# Fitting a minibinder to an RCK N-terminal domain

The surface this binder covers is an exposed β-strand edge and the helices and loops beside it, on an RCK N-terminal domain-containing protein from Bacillaceae. The 72-residue minibinder pairs its second strand with that edge and lays its first helix alongside.

Target sequence: MTLPQTEDAILVCIPNEEVLLRVQSHLSDSHSCCLVSSDPQVIRALKSRGHQRVVEFGLKDEYLILQGRFMKVIVFESEIAETCTLLKVIRNSTCAPIIVAATVHGYPMRLYCTYGAKYVVYSKSSNISCLLS

Starting binder: MTEEEREEAIRLLGFVVNSLIDALGNRAEVKRREAAGNEILRNTPYHVETIVDEDGGEEPLYIFIYEKKDLN

The predicted pose of the binder on its target:
């Protein structure tokens, strides 16, 4: 039997309430899922749902203080400028590969890679929660 | 399509996309997994395409999720 370890954890960045509504039914309650947000309303909602690892940060922070290692980071897109700011903070906080879940089409998304994304997954907003499956 | 079929299609899509992500850094494996993934998705409304930036070598992988109705 293999014991769960924080080194196998996934970091999930949920930037605002609109994204939360789309993904909340797919979020894991386990210790292996760390949920981060810069939006105090998202933080309150996640805590009220009983999620165990919820970390708040500010968009002006240089980095997050995170415990353990992560196998990957999933950043759900909001506005382009905000998403790039979130990527910068997260890039400074962990060495894990960063995946951006992009729902705004028509922009060159190489920009997210400049800010540290390793992958960009493009989809309609109704499907993007598949990354949490 | 029933709600149950839709939820199963989303689960299969997640499996396929995560499989592509797990092939990070191996372009040939990414393309093999893309083909296998689209076979898995055959009876779903979804199709995936990967673009590997050939100029960059180590550049990020782009994964596009399409609904088949949108592919005309």
């Amino acid at each position: 039997m293999t014991l769960p370890q924080t080194e196998d954890a996934i970091l999930v960045c949920i930037p605002n309430e609109e994204v939360l509504l789309r993904v909340q039914s797919h979020l894991s309650d386990s210790h292996s899922c760390c949920l981060v947000s810069s939006d105090p309303q998202v933080i309150r909602a996640l805590k009220s749902r009983g999620h165990q690892r919820v970390v708040e940060f500010g968009l002006k922070d240089e980095y997050l203080i995170l415990q353990g290692r992560f196998m990957k980071v999933i950043v759900f897109e909001s506005e382009i400028a905000e998403t790039c700011t979130l990527l910068k903070v997260i890039r400074n906080s962990t060495c894990a590969p960063i995946i951006v879940a992009a729902t705004v089409h028509g922009y060159p998304m190489r920009l997210y890679c400049t800010y540290g994304a390793k992958y960009v997954v493009y989809s309609k907003s109704s499907n993007i929660s598949c990354l949490l499956s | 399509m029933t709600e149950e079929e839709r939820e199963e299609a989303i689960r299969l899509l997640g499996f396929v996309v995560n499989s592509l992500i797990d092939a990070l850094g191996n372009r040939a494996e990414v393309k093999r997994r893309e083909a296998a993934g689209n076979e898995i998705l055959r009876n779903t409304p979804y199709h995936v395409e990967t673009i590997v930036d050939e100029d960059g070598g180590e550049e990020p992988l782009y994964i596009f999720i399409y609904e088949k109705k949108d592919l005309n």

All structures and effects on binding here are computational calls, based on how a prediction judges the interface rather than on measurement. Each step makes one mutation in the template, the best design so far, and is compared with it.

## G14A

What does adding a methyl group to the binder's first helix do? G14A is predicted to impair binding. G14 only grazes target C130 and S133, and with alanine the binder has no reliable placement. The glycine may let the helix approach more closely than a side chain would allow.

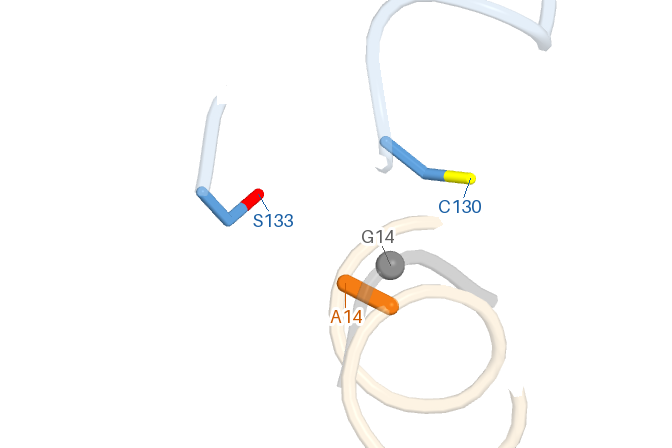
G14A near C130 and S133, with the old side chain gray, the new one orange and target residues blue. Throughout, dashed lines are the polar contacts of just the one model drawn; the description keeps to bonds found in a majority of the models.

## L20D

How does an acid fare further along that helix? With L20D, the modelled interaction gets much weaker. L20 has no lasting target contact, yet the variant's position becomes uncertain. Contacts do not explain this, though aspartate favors helices less than leucine and could disturb the binder's own packing.

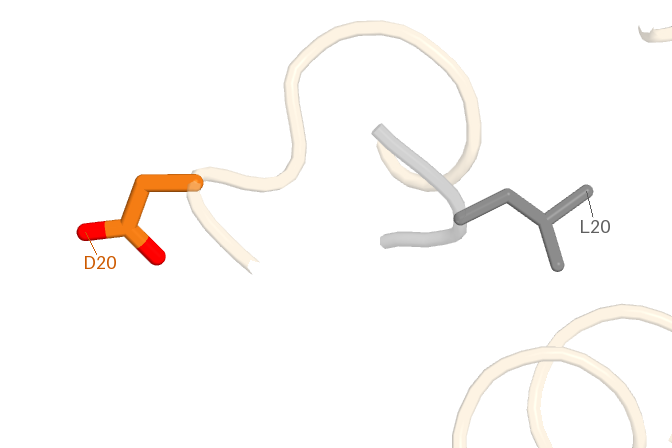
L20D laid onto the template's pose, with no target residue close enough to draw.

## I21R

What happens with a positive charge at binder position 21? I21R comes out far behind in the prediction. Isoleucine rests against target I99 and Y119, whereas the arginine variant finds no dependable fit. This largely nonpolar patch probably offers little to repay burying a charge.

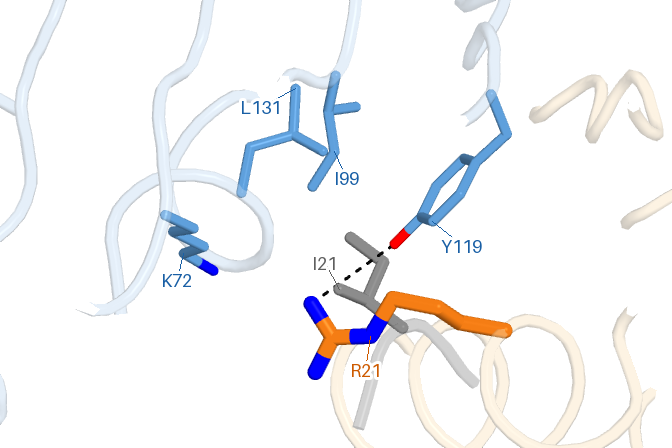
I21R with target K72, I99, Y119 and L131.

## E59D

Does the length of an acid on the binder's second strand matter? E59D leaves the prediction about level. Neither side chain holds a steady target contact. Elsewhere, binder D55 gains a salt bridge to target R110 while binder L24 loses its packing on target K118, changes that may offset each other. The template keeps E59.

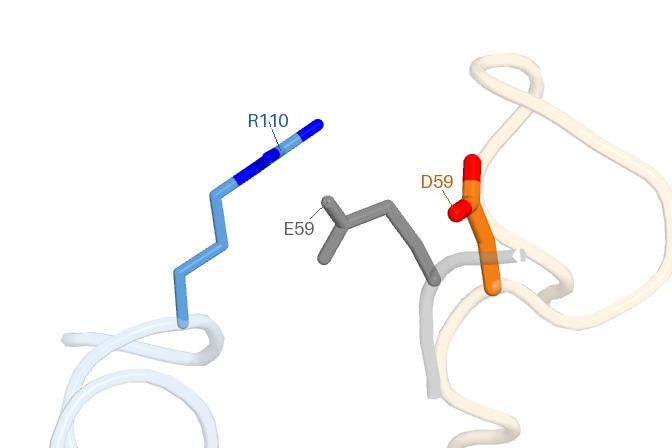
E59D with target R110.

## D53N

What comes of swapping an acid for its amide on the first strand? Predicted binding is essentially unchanged by D53N. Aspartate forms a salt bridge with target R110, which asparagine merely brushes. That ion pair appears to contribute little by itself, and D53 stays.

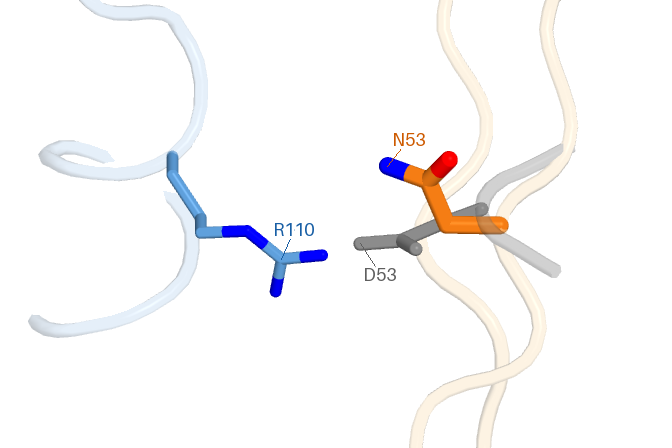
D53N with target R110.

## E67R

How does a charge reversal on the second strand play out? E67R is predicted to impair binding severely. Binder E67 only skims target S126 and N127, and the arginine variant cannot be placed with confidence. Such light contacts explain little, though repulsion from nearby target K124 is one possibility.

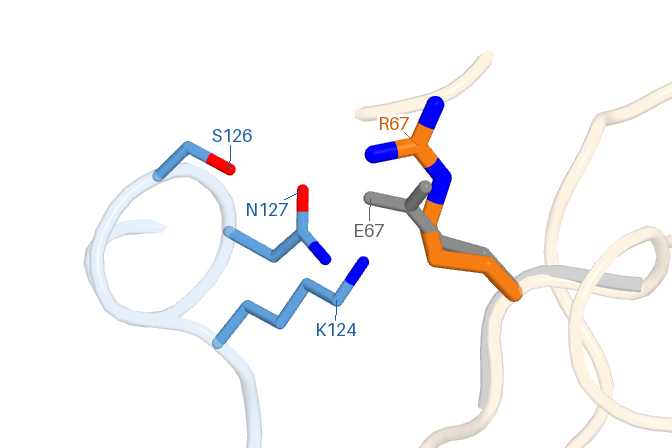
E67R laid onto the template's pose, with target K124, S126 and N127.

## I65L

Are isoleucine and leucine interchangeable at binder position 65? I65L makes the modelled interaction weaker. I65 lies against target V121 and S123, and its backbone hydrogen-bonds to target Y122. With leucine, the binding arrangement is in doubt. Since the two are isomers, shape or isoleucine's preference for strands is the likely difference.

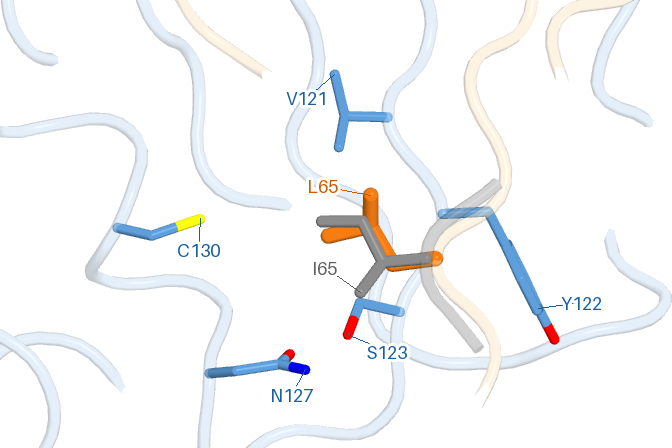
I65L with target V121, Y122, S123, N127 and C130.

## I21F

What about an aromatic ring at binder position 21? I21F finishes roughly even with the template in the prediction. Phenylalanine keeps the packing on target I99 and Y119 and extends it to V121 and L131. Meanwhile binder V17 loses target V121, and binder E67 picks up target S125.

Together with I21R, this suggests that the site wants nonpolar character and is flexible about size. The extra contacts bring no net gain, so I21 remains.

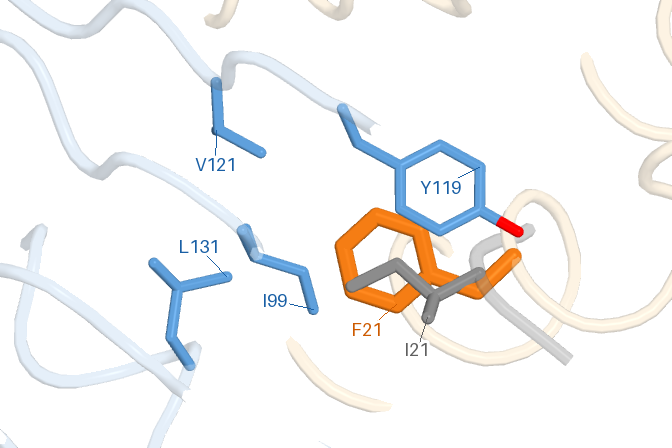
I21F with target I99, Y119, V121 and L131.

## I65V

What follows from shortening binder I65 by one carbon? The modelled interaction gets far weaker with I65V, and no trustworthy pose emerges. Valine shares isoleucine's branching next to the backbone and suits strands well, so strand preference alone cannot account for both I65 results. Isoleucine's reach toward target V121 and S123 probably matters.

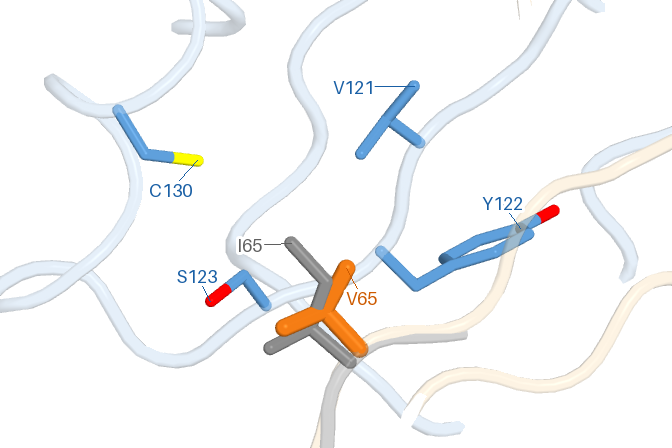
I65V laid onto the template's pose, with target V121, Y122, S123 and C130.

## L13V

How does a smaller hydrophobic residue do in the first helix? L13V falls well behind in the prediction. Binder L13 leans on target N127 and C130, but with valine the complex is poorly defined. Valine may be too short to fill that space, and it is also less at home in a helix.

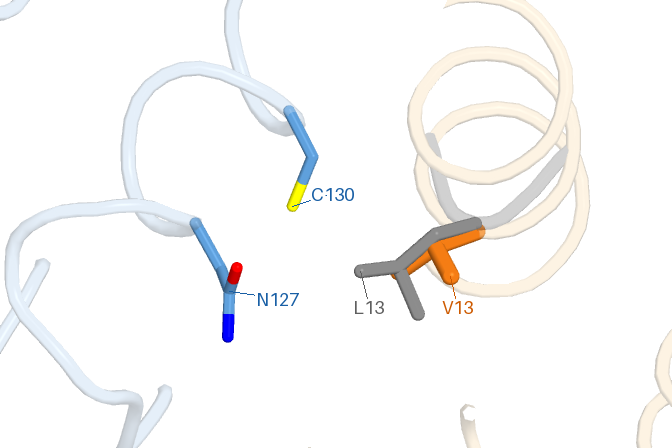
L13V laid onto the template's pose, with target N127 and C130.

## G25M

What does a long side chain do in the loop after that helix? G25M is predicted to impair binding sharply. Binder G25 makes only glancing contact with target Y119, and the methionine variant has no settled placement. Glycines at helix ends often take backbone angles that strain other residues, so the cause may lie in the binder's fold.

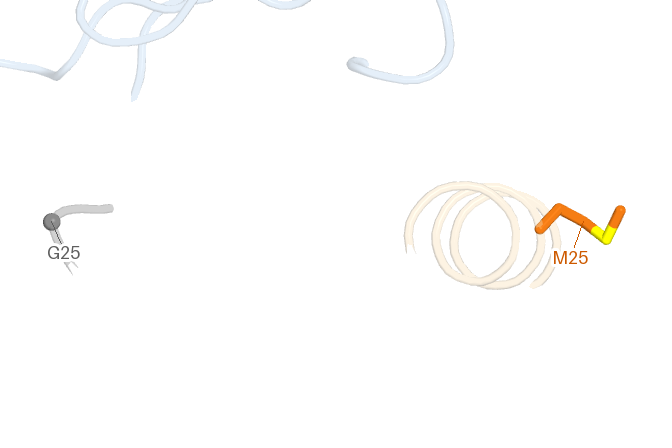
G25M laid onto the template's pose, with no target residue near enough to draw.

## V17L

What is the effect of one more carbon at binder position 17? V17L comes out behind in the prediction. Valine sits against target V121, while leucine leaves the docking uncertain. The longer side chain may crowd the space between the binder's helix and the target's strand.

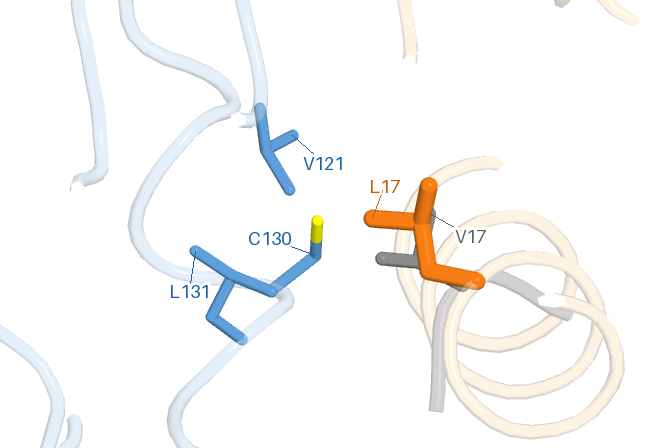
V17L with target V121, C130 and L131.

## I65A

And if binder position 65 carries just a methyl group? I65A makes the modelled interaction much weaker, with no convincing bound arrangement. Alanine can still offer backbone hydrogen bonds to target Y122, but has little to pack against V121 and S123. Across the substitutions here, the smaller residues cost more than leucine, suggesting that volume matters most and shape matters too.

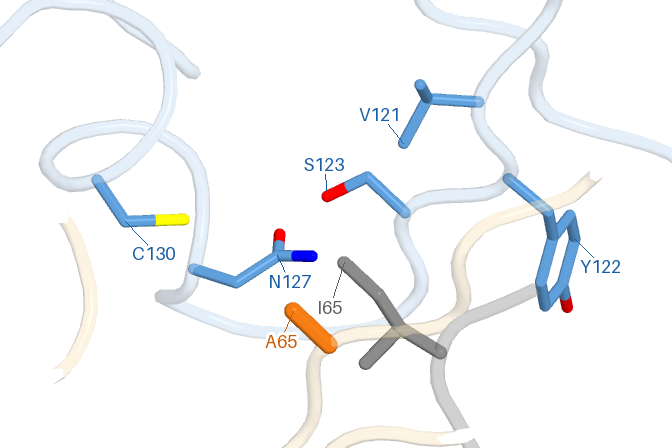
I65A with target V121, Y122, S123, N127 and C130.

## G14F

How does a ring compare with glycine at binder position 14? A large loss of binding is predicted for G14F. The faint contacts with target C130 and S133 give way to an unreliable pose. Alanine is also unfavorable here, and both results fit a gap too narrow for a side chain.

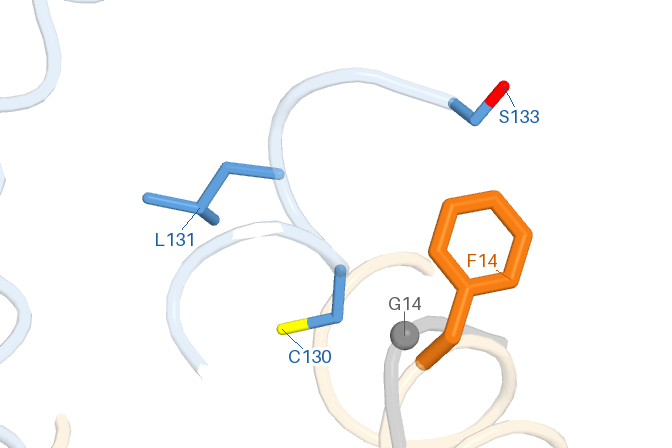
G14F with target C130, L131 and S133.

## I51E

What happens when an acid replaces a hydrophobic residue on the first strand? I51E is predicted to improve binding. Neither residue touches the target consistently at this step, although binder F64 gains packing on target H105. The contacts give no direct explanation, but negative charge may suit the neighborhood of target R110. I51E joins the template.

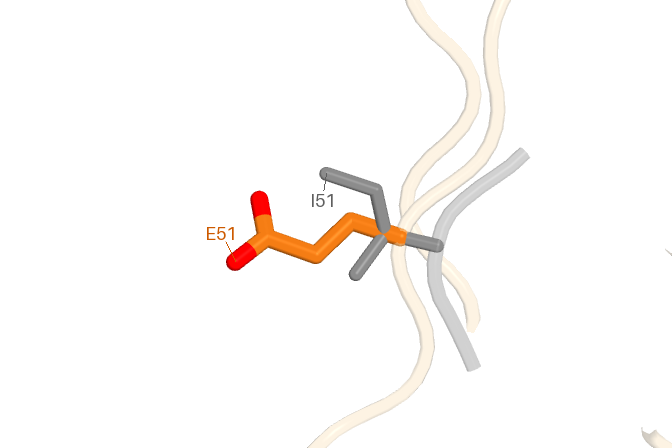
I51E, with no target residue close enough to draw.

## L13W

What does tryptophan bring to binder position 13? With L13W, the modelled interaction weakens greatly. Leucine's fit against target N127 and C130 is replaced by a placement too uncertain to interpret. Since the smaller valine is costly as well, this site seems to call for leucine's particular size and shape.

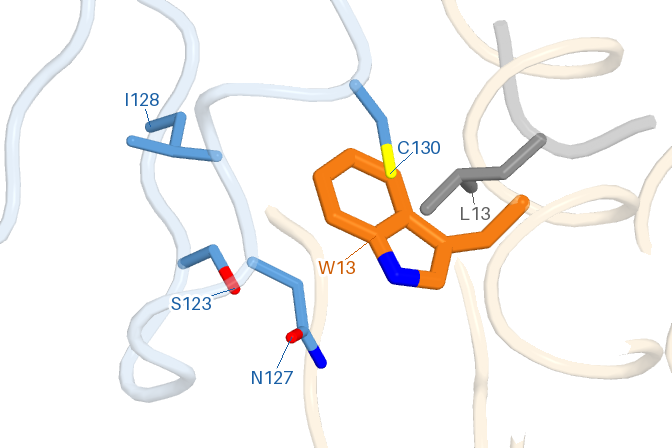
L13W with target S123, N127, I128 and C130.

## N43D

Does adding a negative charge to a binder loop make a difference? N43D comes out ahead in the prediction. Neither asparagine nor aspartate has a stable target contact, so the interface does not show why. A steadier loop or better long-range electrostatics could contribute. The template now carries both I51E and N43D.

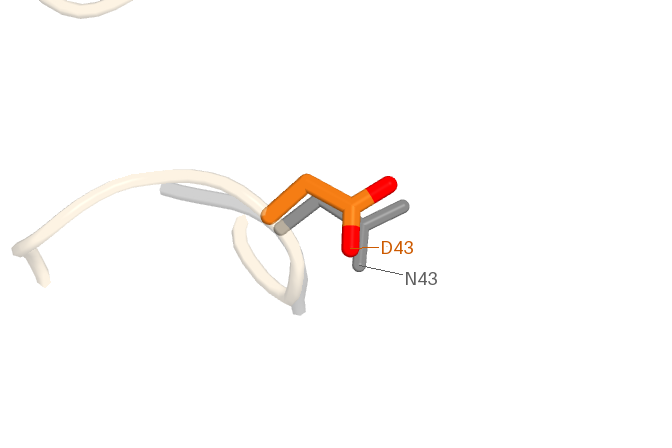
N43D, with no target residue near enough to draw.

## P60H

What results from exchanging the proline on the binder's second strand for histidine? P60H makes the modelled interaction much stronger. Proline packs against target C113, and histidine keeps that contact while also reaching K118. Neighboring binder E59 gains a backbone hydrogen bond to target K118.

Proline restricts the backbone and lacks an amide hydrogen, so replacing it may let the strand settle further along the target's edge. That effect cannot be separated from histidine's own packing. P60H is carried forward.

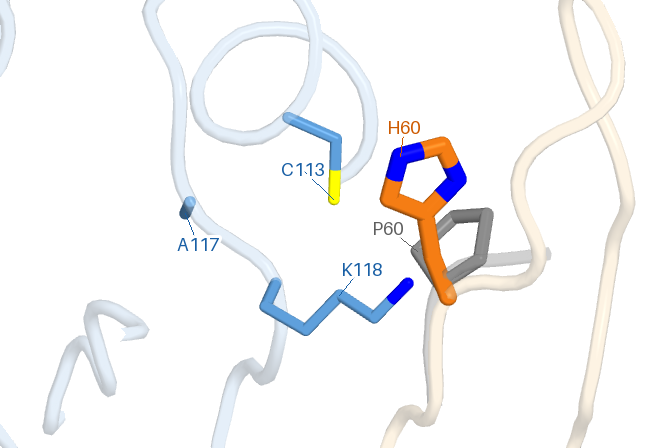
P60H with target C113, A117 and K118.

## The resulting design

The best design overall combines N43D, I51E and P60H. It comes out far ahead of the start in the prediction, with a confidently modelled interface.

Final binder: MTEEEREEAIRLLGFVVNSLIDALGNRAEVKRREAAGNEILRDTPYHVETEVDEDGGEEHLYIFIYEKKDLN

In this complex, binder E51 joins D53 in forming salt bridges with target R110. Target K118 makes a salt bridge with binder E58 and a backbone hydrogen bond with binder L61, and binder E7 hydrogen-bonds to target H26. The earlier contacts of binder V17 with target V121, N18 with K72 and F64 with H105 are no longer evident.

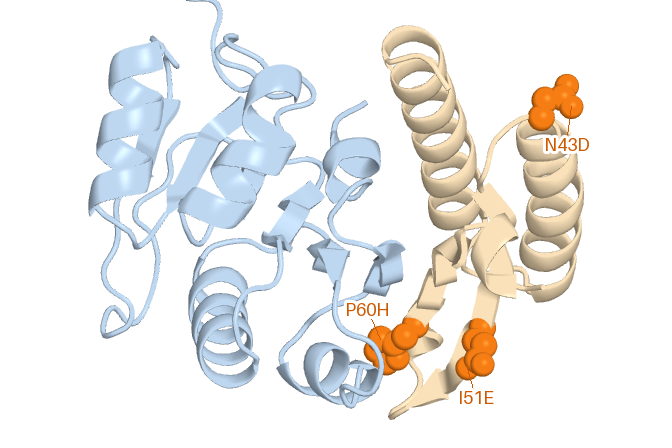
The whole final complex, with the target pale blue, the binder pale orange and the side chains that differ from the start as orange spheres.

## What this target wants

The predictions favor a binder strand whose backbone pairs with target K118, V120 and Y122, through binder L61, I63 and I65. Nonpolar side chains back this up: binder L61 on target Y119, Y62 on M109 and C113, I63 on V121, and F64 on Y122. Of the residues tried, isoleucine is preferred at position 65, and histidine is strongly preferred to proline at 60.

On the binder's helix, the predictions favor leucine at 13 against target N127 and C130, glycine at 14, valine over leucine at 17, and a hydrophobic residue, isoleucine or phenylalanine, at 21 against target I99 and Y119. Around the rim, binder acids face target R110, K118 and K124. Acids at binder positions 43 and 51 are favored, while the charge at 53 appears dispensable.

The changes predicted to impair binding are adding bulk at binder positions 14 and 17, resizing L13, shrinking or reshaping I65, and placing arginine at 21 or 67. Binder L20 and G25 also deserve caution, since the substitutions tried there carry a large predicted cost even though both residues have little or no contact with the target.